# Stepwise mutation of a minibinder against a response regulator

The target is a response regulator, or possibly one domain of it.

Target sequence: MSNRALRILIADDQHFHRMQIERTLNQLNYYRIAPVHTLEELLSLVEYACDPFDLLIINGTLATHSGFDLLDFCLDNPQLGHALIYDSQRFPPIPSSLRHRIQASRAELPDSEAIRRLMQQIDPPVFRTSRSGGIQWLPELQHGGWRASAN

Starting minibinder sequence: PSAAEELYRRGYRIWQRAQDILEEMEEVEDDPEAYDRLHAELEETMAEVAGDDAAARAFLEELEGRKGASADELRAIFLKAKNAFFDRVLELDQ

Folding the sequences together gives this model.
């Protein structure tokens, strides 16, 4: 199923933050979740992944003292479909033209409603007209209907 | 490290391995021999922590009673049990 196939990264140095986000995603029936707790783990996992990740949920403070441009990483990386950066008080506002891929929040941790809204935007319902012969998809509404490298 | 951290680190690896087995079961649901082997492997995996983890013990009991269950049915039960494990870790952190 397409929504169960979504691959989600959660990056936060606090395991209780990652658990709360994962628990919410599990309740929404998303379970292909890879938690990472350091920027180095995130970079390695994304660089060497055989398949792209559909969503990165990341605590912006992971990049605070590294000189790493987290926004540029999320925008230019073809291995990442979408990103939510929370606890992001030092990041500039996301331009409206990029908000379909990147969202930012000042919240120290996204709550259940924020995660639900995020998943509705990334994984909108698709219409199916028949089970026997055809699956009707709305490709422009699923993440990355494009084949062109965005980076 | 706290008792909550130790429970999380020790248990989460096993729950992640179980999740990998379930994903593999979804891929081979039309191969009964492979499916049954993975079902048995899932049981063995949960048994490794069932002595110390009530959520794992409950899930193992469901597995043993549901030898012919679909991958969708098992996944729903699994996610509920995994969240019970998370709830236990959070209780210990208080």
């Amino acid at each position: 199923m397409s929504n169960r196939a979504l691959r989600i990264l959660i990056a936060d140095d606090q395991h209780f933050h990652r658990m709360q986000i994962e628990r919410t995603l599990n309740q929404l029936n998303y379970y292909r979740i890879a938690p990472v707790h350091t920027l180095e783990e995130l970079l390695s996992l994304v660089e060497y992944a055989c398949d792209p990740f559909d969503l990165l949920i990341i605590n912006g403070t992971l990049a605070t003292h590294s000189g790493f441009d987290l926004l540029d990483f999320c925008l230019d990386n073809p291995q990442l479909g979408h990103a939510l950066i929370y606890d992001s008080q030092r990041f500039p506002p996301i331009p409206s033209s990029l908000r379909h891929r990147i969202q930012a929040s000042r919240a120290e941790l996204p709550d259940s409603e924020a995660i639900r809204r995020l998943m509705q935007q990334i994984d909108p319902p698709v219409f199916r007209t028949s089970r026997s012969g055809g699956i009707q998809w709305l490709p422009e509404l699923q993440h990355g209907g494009w084949r062109a490298s965005a980076n | 490290p706290s008792a909550a951290e130790e429970l999380y680190r020790r248990g989460y690896r096993i729950w992640q391995r179980a999740q990998d087995i379930l994903e593999e079961m979804e891929e081979v649901e039309d191969d009964p021999e492979a499916y049954d082997r993975l079902h048995a492997e899932l049981e063995e995996t949960m048994a490794e922590v069932a002595g110390d983890d009530a959520a794992a013990r409950a899930f193992l009991e469901e597995l043993e009673g549901r030898k012919g269950a679909s991958a969708d049915e098992l996944r729903a039960i699994f996610l509920k049990a995994k969240n019970a494990f998370f709830d236990r870790v959070l209780e210990l952190d208080q």

Nothing here is measured in a laboratory: every structure and every outcome is a computer prediction.

## Step 1: E27M, F86L and L90Q

With E27M, F86L and L90Q in the binder, predicted affinity falls far below that of the starting sequence, which remains the working design. In the binder's fourth helix, Phe86 rests against the target's Met19, Glu22 and Arg23, and Leu90 also covers Met19. Glu27, in the first helix, only grazes the target's Arg32. The variant cannot be placed reliably on the target. Thinning the nonpolar cover over Met19 is a plausible cause, although the three mutations cannot be separated.

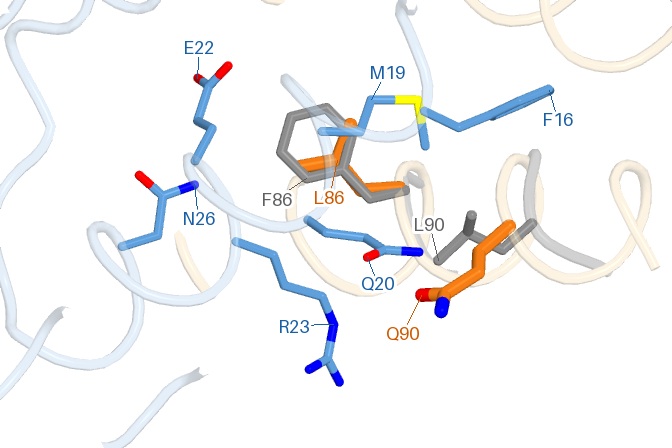
F86L and L90Q near the target's Met19, Glu22 and Arg23, with old side chains in gray, new ones in orange and target residues in blue. Each close-up shows one of several predicted models, with close polar atoms joined by dashes; the text follows the consensus of the predictions, so the two can differ.

## Step 2: Y8W, E26M and L79K

Y8W, E26M and L79K together leave computed binding about level, and the working design is retained. The binder nevertheless docks differently. Its Tyr8 lay against the target's His15 and Met19, whereas Trp8 meets Leu71, Pro92, Ile94, Pro95 and Leu98 and hydrogen-bonds to the backbone of Pro93. Binder positions 26 and 79, which both touched the target's Tyr31, lose all consistent contact. The similar ranking thus describes another binding mode and says little about tolerance at the original site.

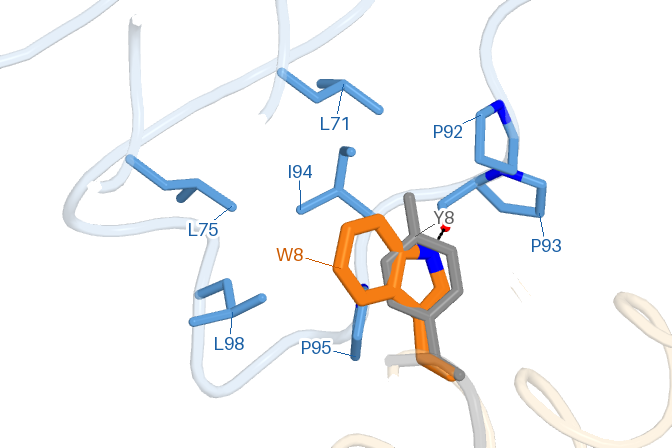
Y8W among the target's Leu71, Pro92, Pro93, Ile94, Pro95 and Leu98, with the two binders superimposed.

## Step 3: E5N, L79F and V89S

The variant carrying E5N, L79F and V89S ranks lower and is dropped. In the working design, Glu5 touches the target's His15, Leu79 touches Asn26 and Tyr31, and Val89 sits against Phe16 and Met19. No dependable complex is predicted for the variant. A small, polar serine seems a poor partner for phenylalanine and methionine, but any of the mutations could contribute.

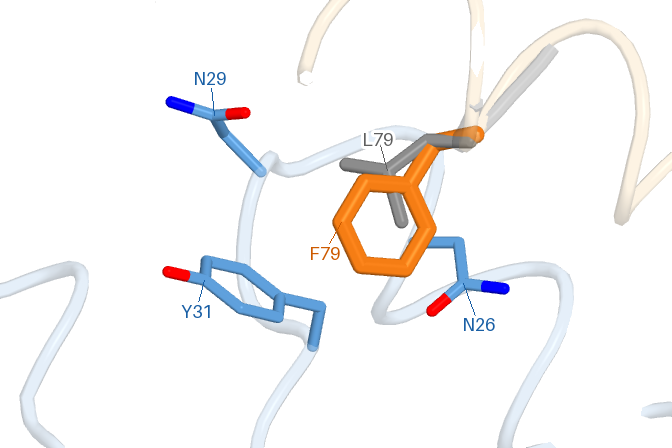
L79F beside the target's Asn26, Asn29 and Tyr31.

## Step 4: Y8N, R75K and F86Y

After Y8N, R75K and F86Y, predicted binding is much weaker, so none is kept. The binder's Tyr8 and Phe86 both contact the target's Met19, while Arg75 hydrogen-bonds to Asn29 and lies against Tyr31 and the like-charged Arg4. The variant's position is uncertain. Removing one ring and adding a hydroxyl to the other may spoil the packing around Met19.

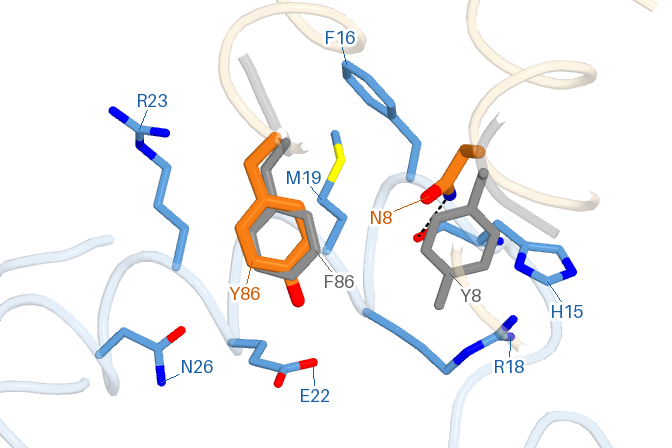
F86Y and Y8N around the target's His15, Met19, Glu22 and Arg23.

## Step 5: Y8H, Q19T and L90R

Computed binding goes down sharply with Y8H, Q19T and L90R, and the working design stands. The binder's Gln19 had hydrogen-bonded to the backbone of the target's Tyr31, which a shorter threonine might not reach. The other mutations put a smaller polar ring and a positive charge where Tyr8 and Leu90 covered the target's Met19. These remain suggestions, since the variant yields no trustworthy arrangement.

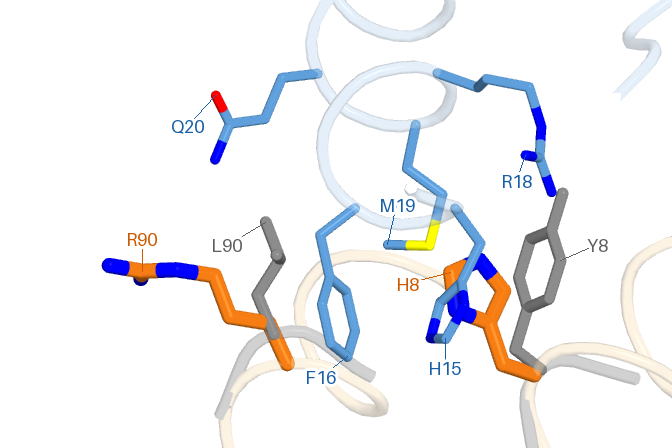
L90R and Y8H near the target's His15, Phe16, Met19 and Gln20.

## Step 6: A4V, Y8M and Y12R

A4V, Y8M and Y12R rank far lower as a set and are discarded. All lie in the binder's first helix, where Ala4 touches the target's Phe16, Tyr8 touches His15 and Met19, and Tyr12 contacts Pro35 and hydrogen-bonds to Glu22. No convincing placement emerges. Arginine could in principle pair with Glu22, but flexible chains may replace the flat surfaces of two tyrosines poorly.

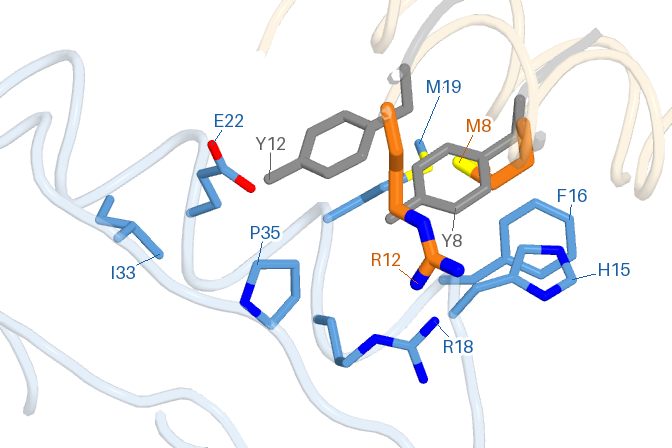
Y12R and Y8M facing the target's His15, Met19, Glu22 and Pro35.

## Step 7: E23Y

E23Y alone lowers predicted affinity and is not adopted here. The binder's Glu23 lies against Tyr31 and Arg32 in a target loop. Tyrosine offers more surface but gives up a negative charge near that arginine. With no reliable model of the complex, the contacts cannot explain the decline.

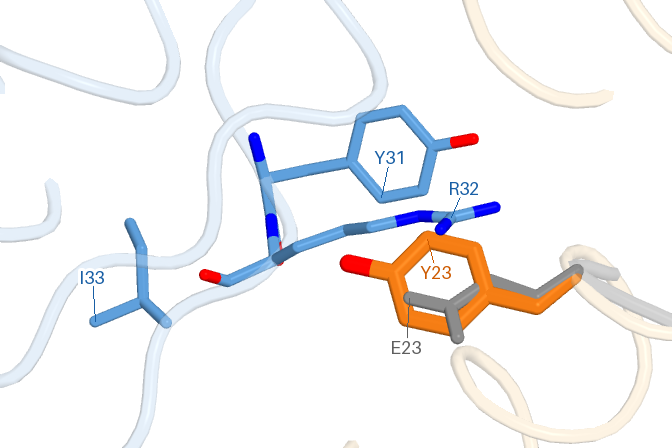
E23Y beside the target's Tyr31, Arg32 and Ile33.

## Step 8: F86E

With F86E, computed binding goes down, and the working design keeps its phenylalanine. That ring spans the target's Met19, Glu22 and Arg23. Although the variant's placement is unresolved, a carboxylate would probably cover Met19 poorly and repel Glu22, outweighing any attraction to Arg23.

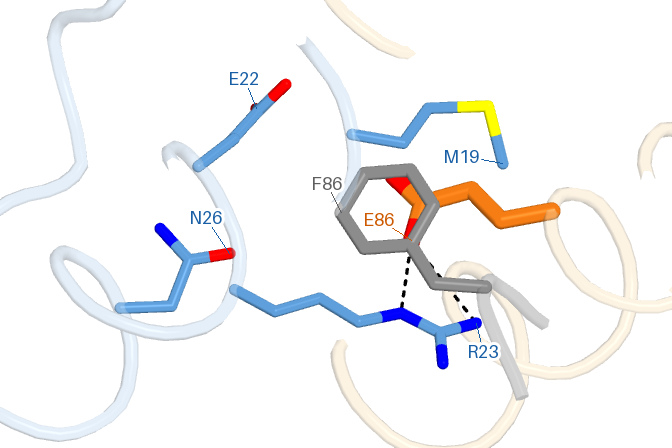
F86E against the target's Met19, Glu22, Arg23 and Asn26.

## Step 9: E23Y, K67P and F86I

Combining E23Y, K67P and F86I makes predicted binding much stronger, and all three enter the working design. The binder's Tyr23 keeps the packing that glutamate had with the target's Tyr31 and Arg32, and adds hydrogen bonds to the backbone of Tyr31, Arg32 and Ile33. Ile86 meets the same target residues as Phe86, with a smaller, branched side chain. Position 67, in a binder loop, has no persistent target contact before or after.

The binder's first helix also engages differently: Glu5 trades packing for a hydrogen bond with the target's His15, Tyr8 gains a hydrogen bond to Arg18, and Tyr12 reaches Met19. Because E23Y ranked lower on its own, the gain depends on one or both accompanying mutations. Isoleucine may let the helices settle more closely, but its effect is not isolated.

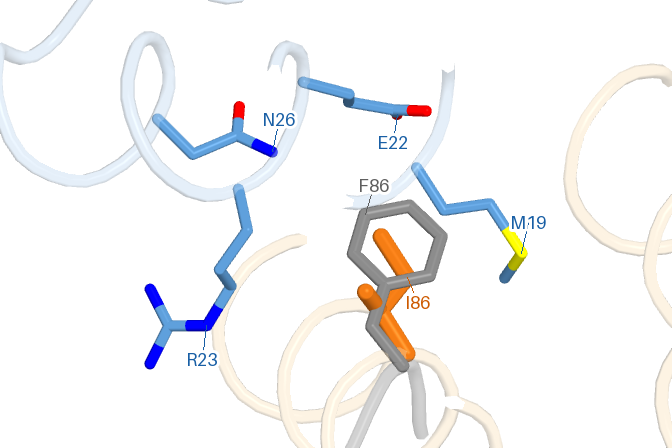
F86I against the target's Met19, Glu22, Arg23 and Asn26.

## Step 10: E5W, N83S and I86Y

Predicted affinity falls steeply when E5W, N83S and I86Y are introduced, and they are set aside. The binder's Glu5 had hydrogen-bonded to the target's His15, and Asn83 to Asn26 while also touching Arg23. The variant has no well-defined docking position. Serine may be too short to replace Asn83, and tyrosine too bulky for the space Ile86 fills.

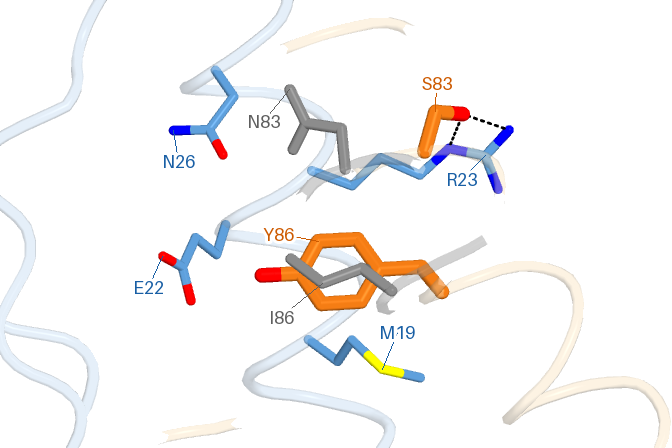
I86Y and N83S near the target's Met19, Glu22, Arg23 and Asn26.

## Step 11: Y8H, N83D and I86Q

Y8H, N83D and I86Q likewise rank far lower, leaving the working design unchanged. The original side chains all face one target helix: Tyr8 at His15, Arg18 and Met19, Asn83 at Arg23 and Asn26, and Ile86 at Met19, Glu22 and Arg23. Making this face more polar may undermine its packing, though the predicted complex is too uncertain to show how.

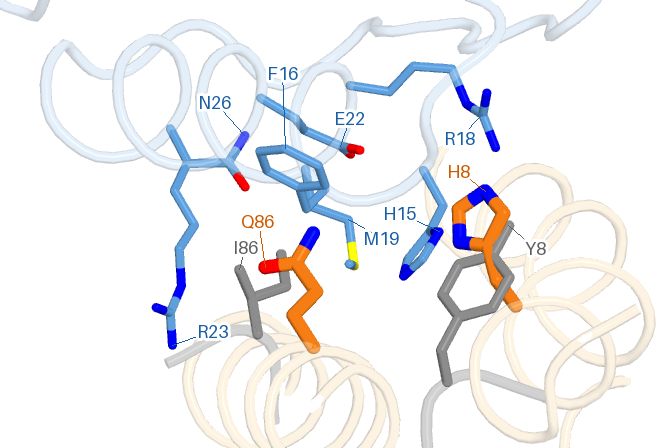
I86Q and Y8H along the target's His15, Arg18, Met19, Glu22 and Arg23.

## Step 12: D93N

Under D93N, predicted affinity rises, and the mutation joins the working design. This residue, near the end of the binder's fourth helix, rests on the target's Phe16 both before and after, so the contacts alone do not explain the gain. A neutral amide may be easier than a carboxylate to shield from water beside an aromatic ring.

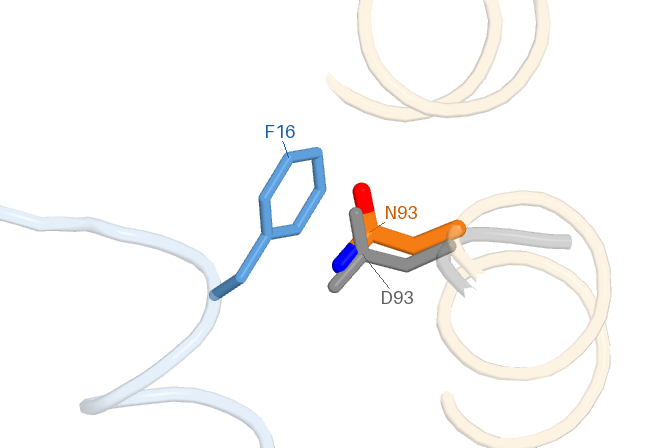
D93N next to the target's Phe16, with the two binders superimposed.

## Step 13: W15K, E26A and K82Y

W15K, E26A and K82Y send computed binding far down and are rejected. The binder's Glu26 had formed a salt bridge with the target's Arg32 and a hydrogen bond with Tyr31, and Lys82 a salt bridge with Glu22. Neither replacement can pair charges. Trp15 makes no regular target contact but could support the binder's fold. The variant cannot be positioned with confidence, and the causes remain entangled.

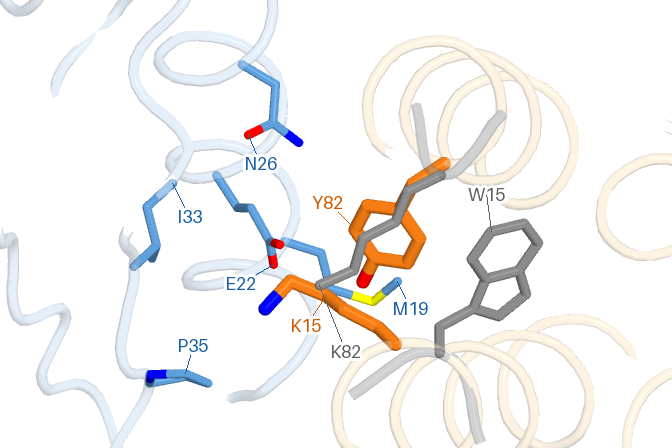
K82Y and W15K near the target's Met19, Glu22, Asn26, Ile33 and Pro35.

## Step 14: Y8F, Q19N and I86F

For Y8F, Q19N and I86F, predicted binding is far weaker, and the working design stays. The binder's Phe8 still covers the target's His15 and Met19 but lacks the hydroxyl that bonded to Arg18. Asn19 hydrogen-bonds to the backbone of the target's Tyr31, which Gln19 had come to touch only lightly, and Phe86 has the same neighbours as Ile86.

Elsewhere, the binder's Glu5 loses its bond to His15, Tyr12 leaves Met19, and Glu26 switches its salt bridge from Arg32 to Arg4. New hydrogen bonds, from the binder's Tyr23 to the Arg4 backbone and from Lys82 to Asn26, apparently do not compensate. Several contacts gained in step 9 are thus undone, which fits a preference for isoleucine at 86 without proving it.

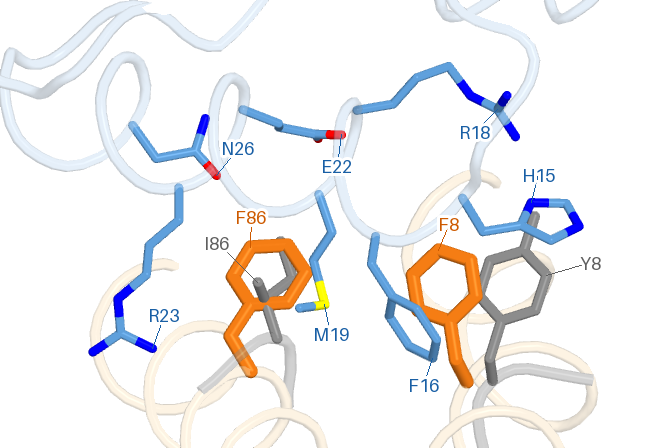
I86F and Y8F beside the target's His15, Arg18, Met19, Glu22 and Arg23.

## Step 15: E26D, R75Q and L79F

With E26D, R75Q and L79F, computed binding goes up, and the trio is carried forward. The binder's Asp26 keeps the salt bridge to the target's Arg32 but loses the hydrogen bond to Tyr31. Gln75 no longer holds any contact, giving up Tyr31 but removing a positive charge near the target's Arg4. Phe79 takes over from leucine against Tyr31. Reduced repulsion and aromatic packing are both reasonable explanations. L79F also appeared in the lower-ranked variant of step 3, so it carries no guarantee on its own.

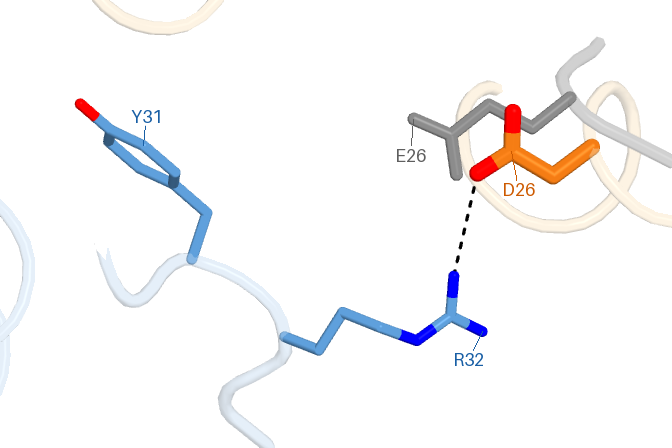
E26D beside the target's Tyr31 and Arg32.

## Step 16: I86Q

I86Q by itself brings a large fall in predicted affinity, so isoleucine is retained. The binder's Gln86 still touches the target's Met19 and Arg23 and now hydrogen-bonds to Glu22, while Asn83 loses its packing against Asn26. Together with F86E, this suggests that nonpolar packing is worth more here than an added polar bond.

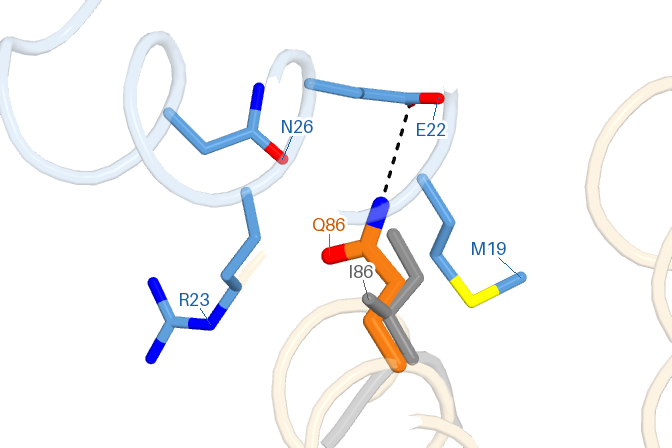
I86Q against the target's Met19, Glu22, Arg23 and Asn26.

## Step 17: E5Y, Y8R and D26S

The combination of E5Y, Y8R and D26S ranks far lower and is not kept. It replaces the binder's hydrogen-bond partners for the target's His15 and Arg18, along with the acid paired with Arg32. No credible complex results. Arginine at position 8 could also be repelled by the target's Arg18, though its share of the loss is unknown.

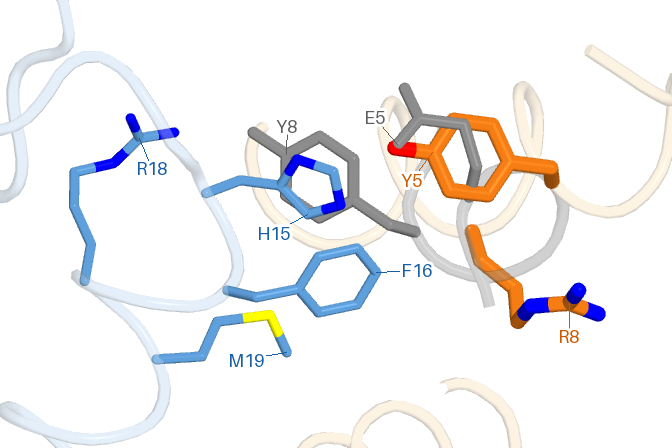
Y8R and E5Y near the target's His15, Phe16, Arg18 and Met19.

## Step 18: N83D

N83D makes predicted binding much weaker, and the working design keeps asparagine. The binder's Asp83 preserves the hydrogen bond to the target's Asn26 but loses the packing against Asn26 and Arg23, while Leu90 picks up contact with Arg23. No salt bridge forms between Asp83 and Arg23, so the new charge may be partly buried without compensation.

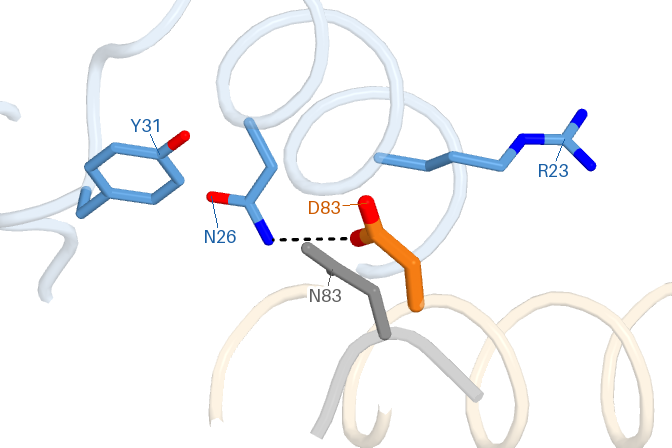
N83D beside the target's Arg23, Asn26 and Tyr31.

## The resulting design

The best design is the one from step 15, carrying E23Y, E26D, K67P, R75Q, L79F, F86I and D93N. It ranks far higher than the start, and its interface is predicted with confidence.

Final sequence: PSAAEELYRRGYRIWQRAQDILYEMDEVEDDPEAYDRLHAELEETMAEVAGDDAAARAFLEELEGRPGASADELQAIFFKAKNAFIDRVLELNQ

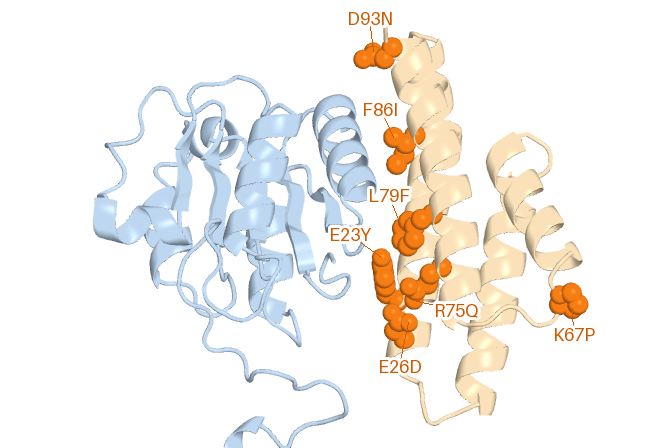
The whole final complex, with the target in pale blue, the binder in pale orange and side chains that differ from the start as orange spheres.

## What the target asks of a binder

The predictions favor nonpolar cover over the target helix around Phe16 and Met19, supplied by the binder's Ala4, Tyr8, Tyr12, Ile86, Val89 and Leu90. Single mutations give the clearest guidance: position 86 prefers a hydrophobic side chain, isoleucine in the best design, and positions 83 and 93 prefer neutral asparagine to aspartate.

Around this core, the favored design makes matched polar contacts. The binder's Glu5, Tyr8, Tyr12 and Asn83 hydrogen-bond to the target's His15, Arg18, Glu22 and Asn26, respectively, while its Asp26, Lys82 and Asp87 pair with Arg32, Glu22 and Arg23. At the target's Tyr31 loop, the predictions favor aromatic residues at binder positions 23 and 79 and a neutral residue at 75, though only in the combinations tried.

The predictions argue against glutamate or glutamine at binder position 86 and an acid at 83 or 93. Less certainly, since these mutations came in groups, they discourage replacing Tyr8, making positions 89 or 90 polar, or removing the charges at 26 and 82.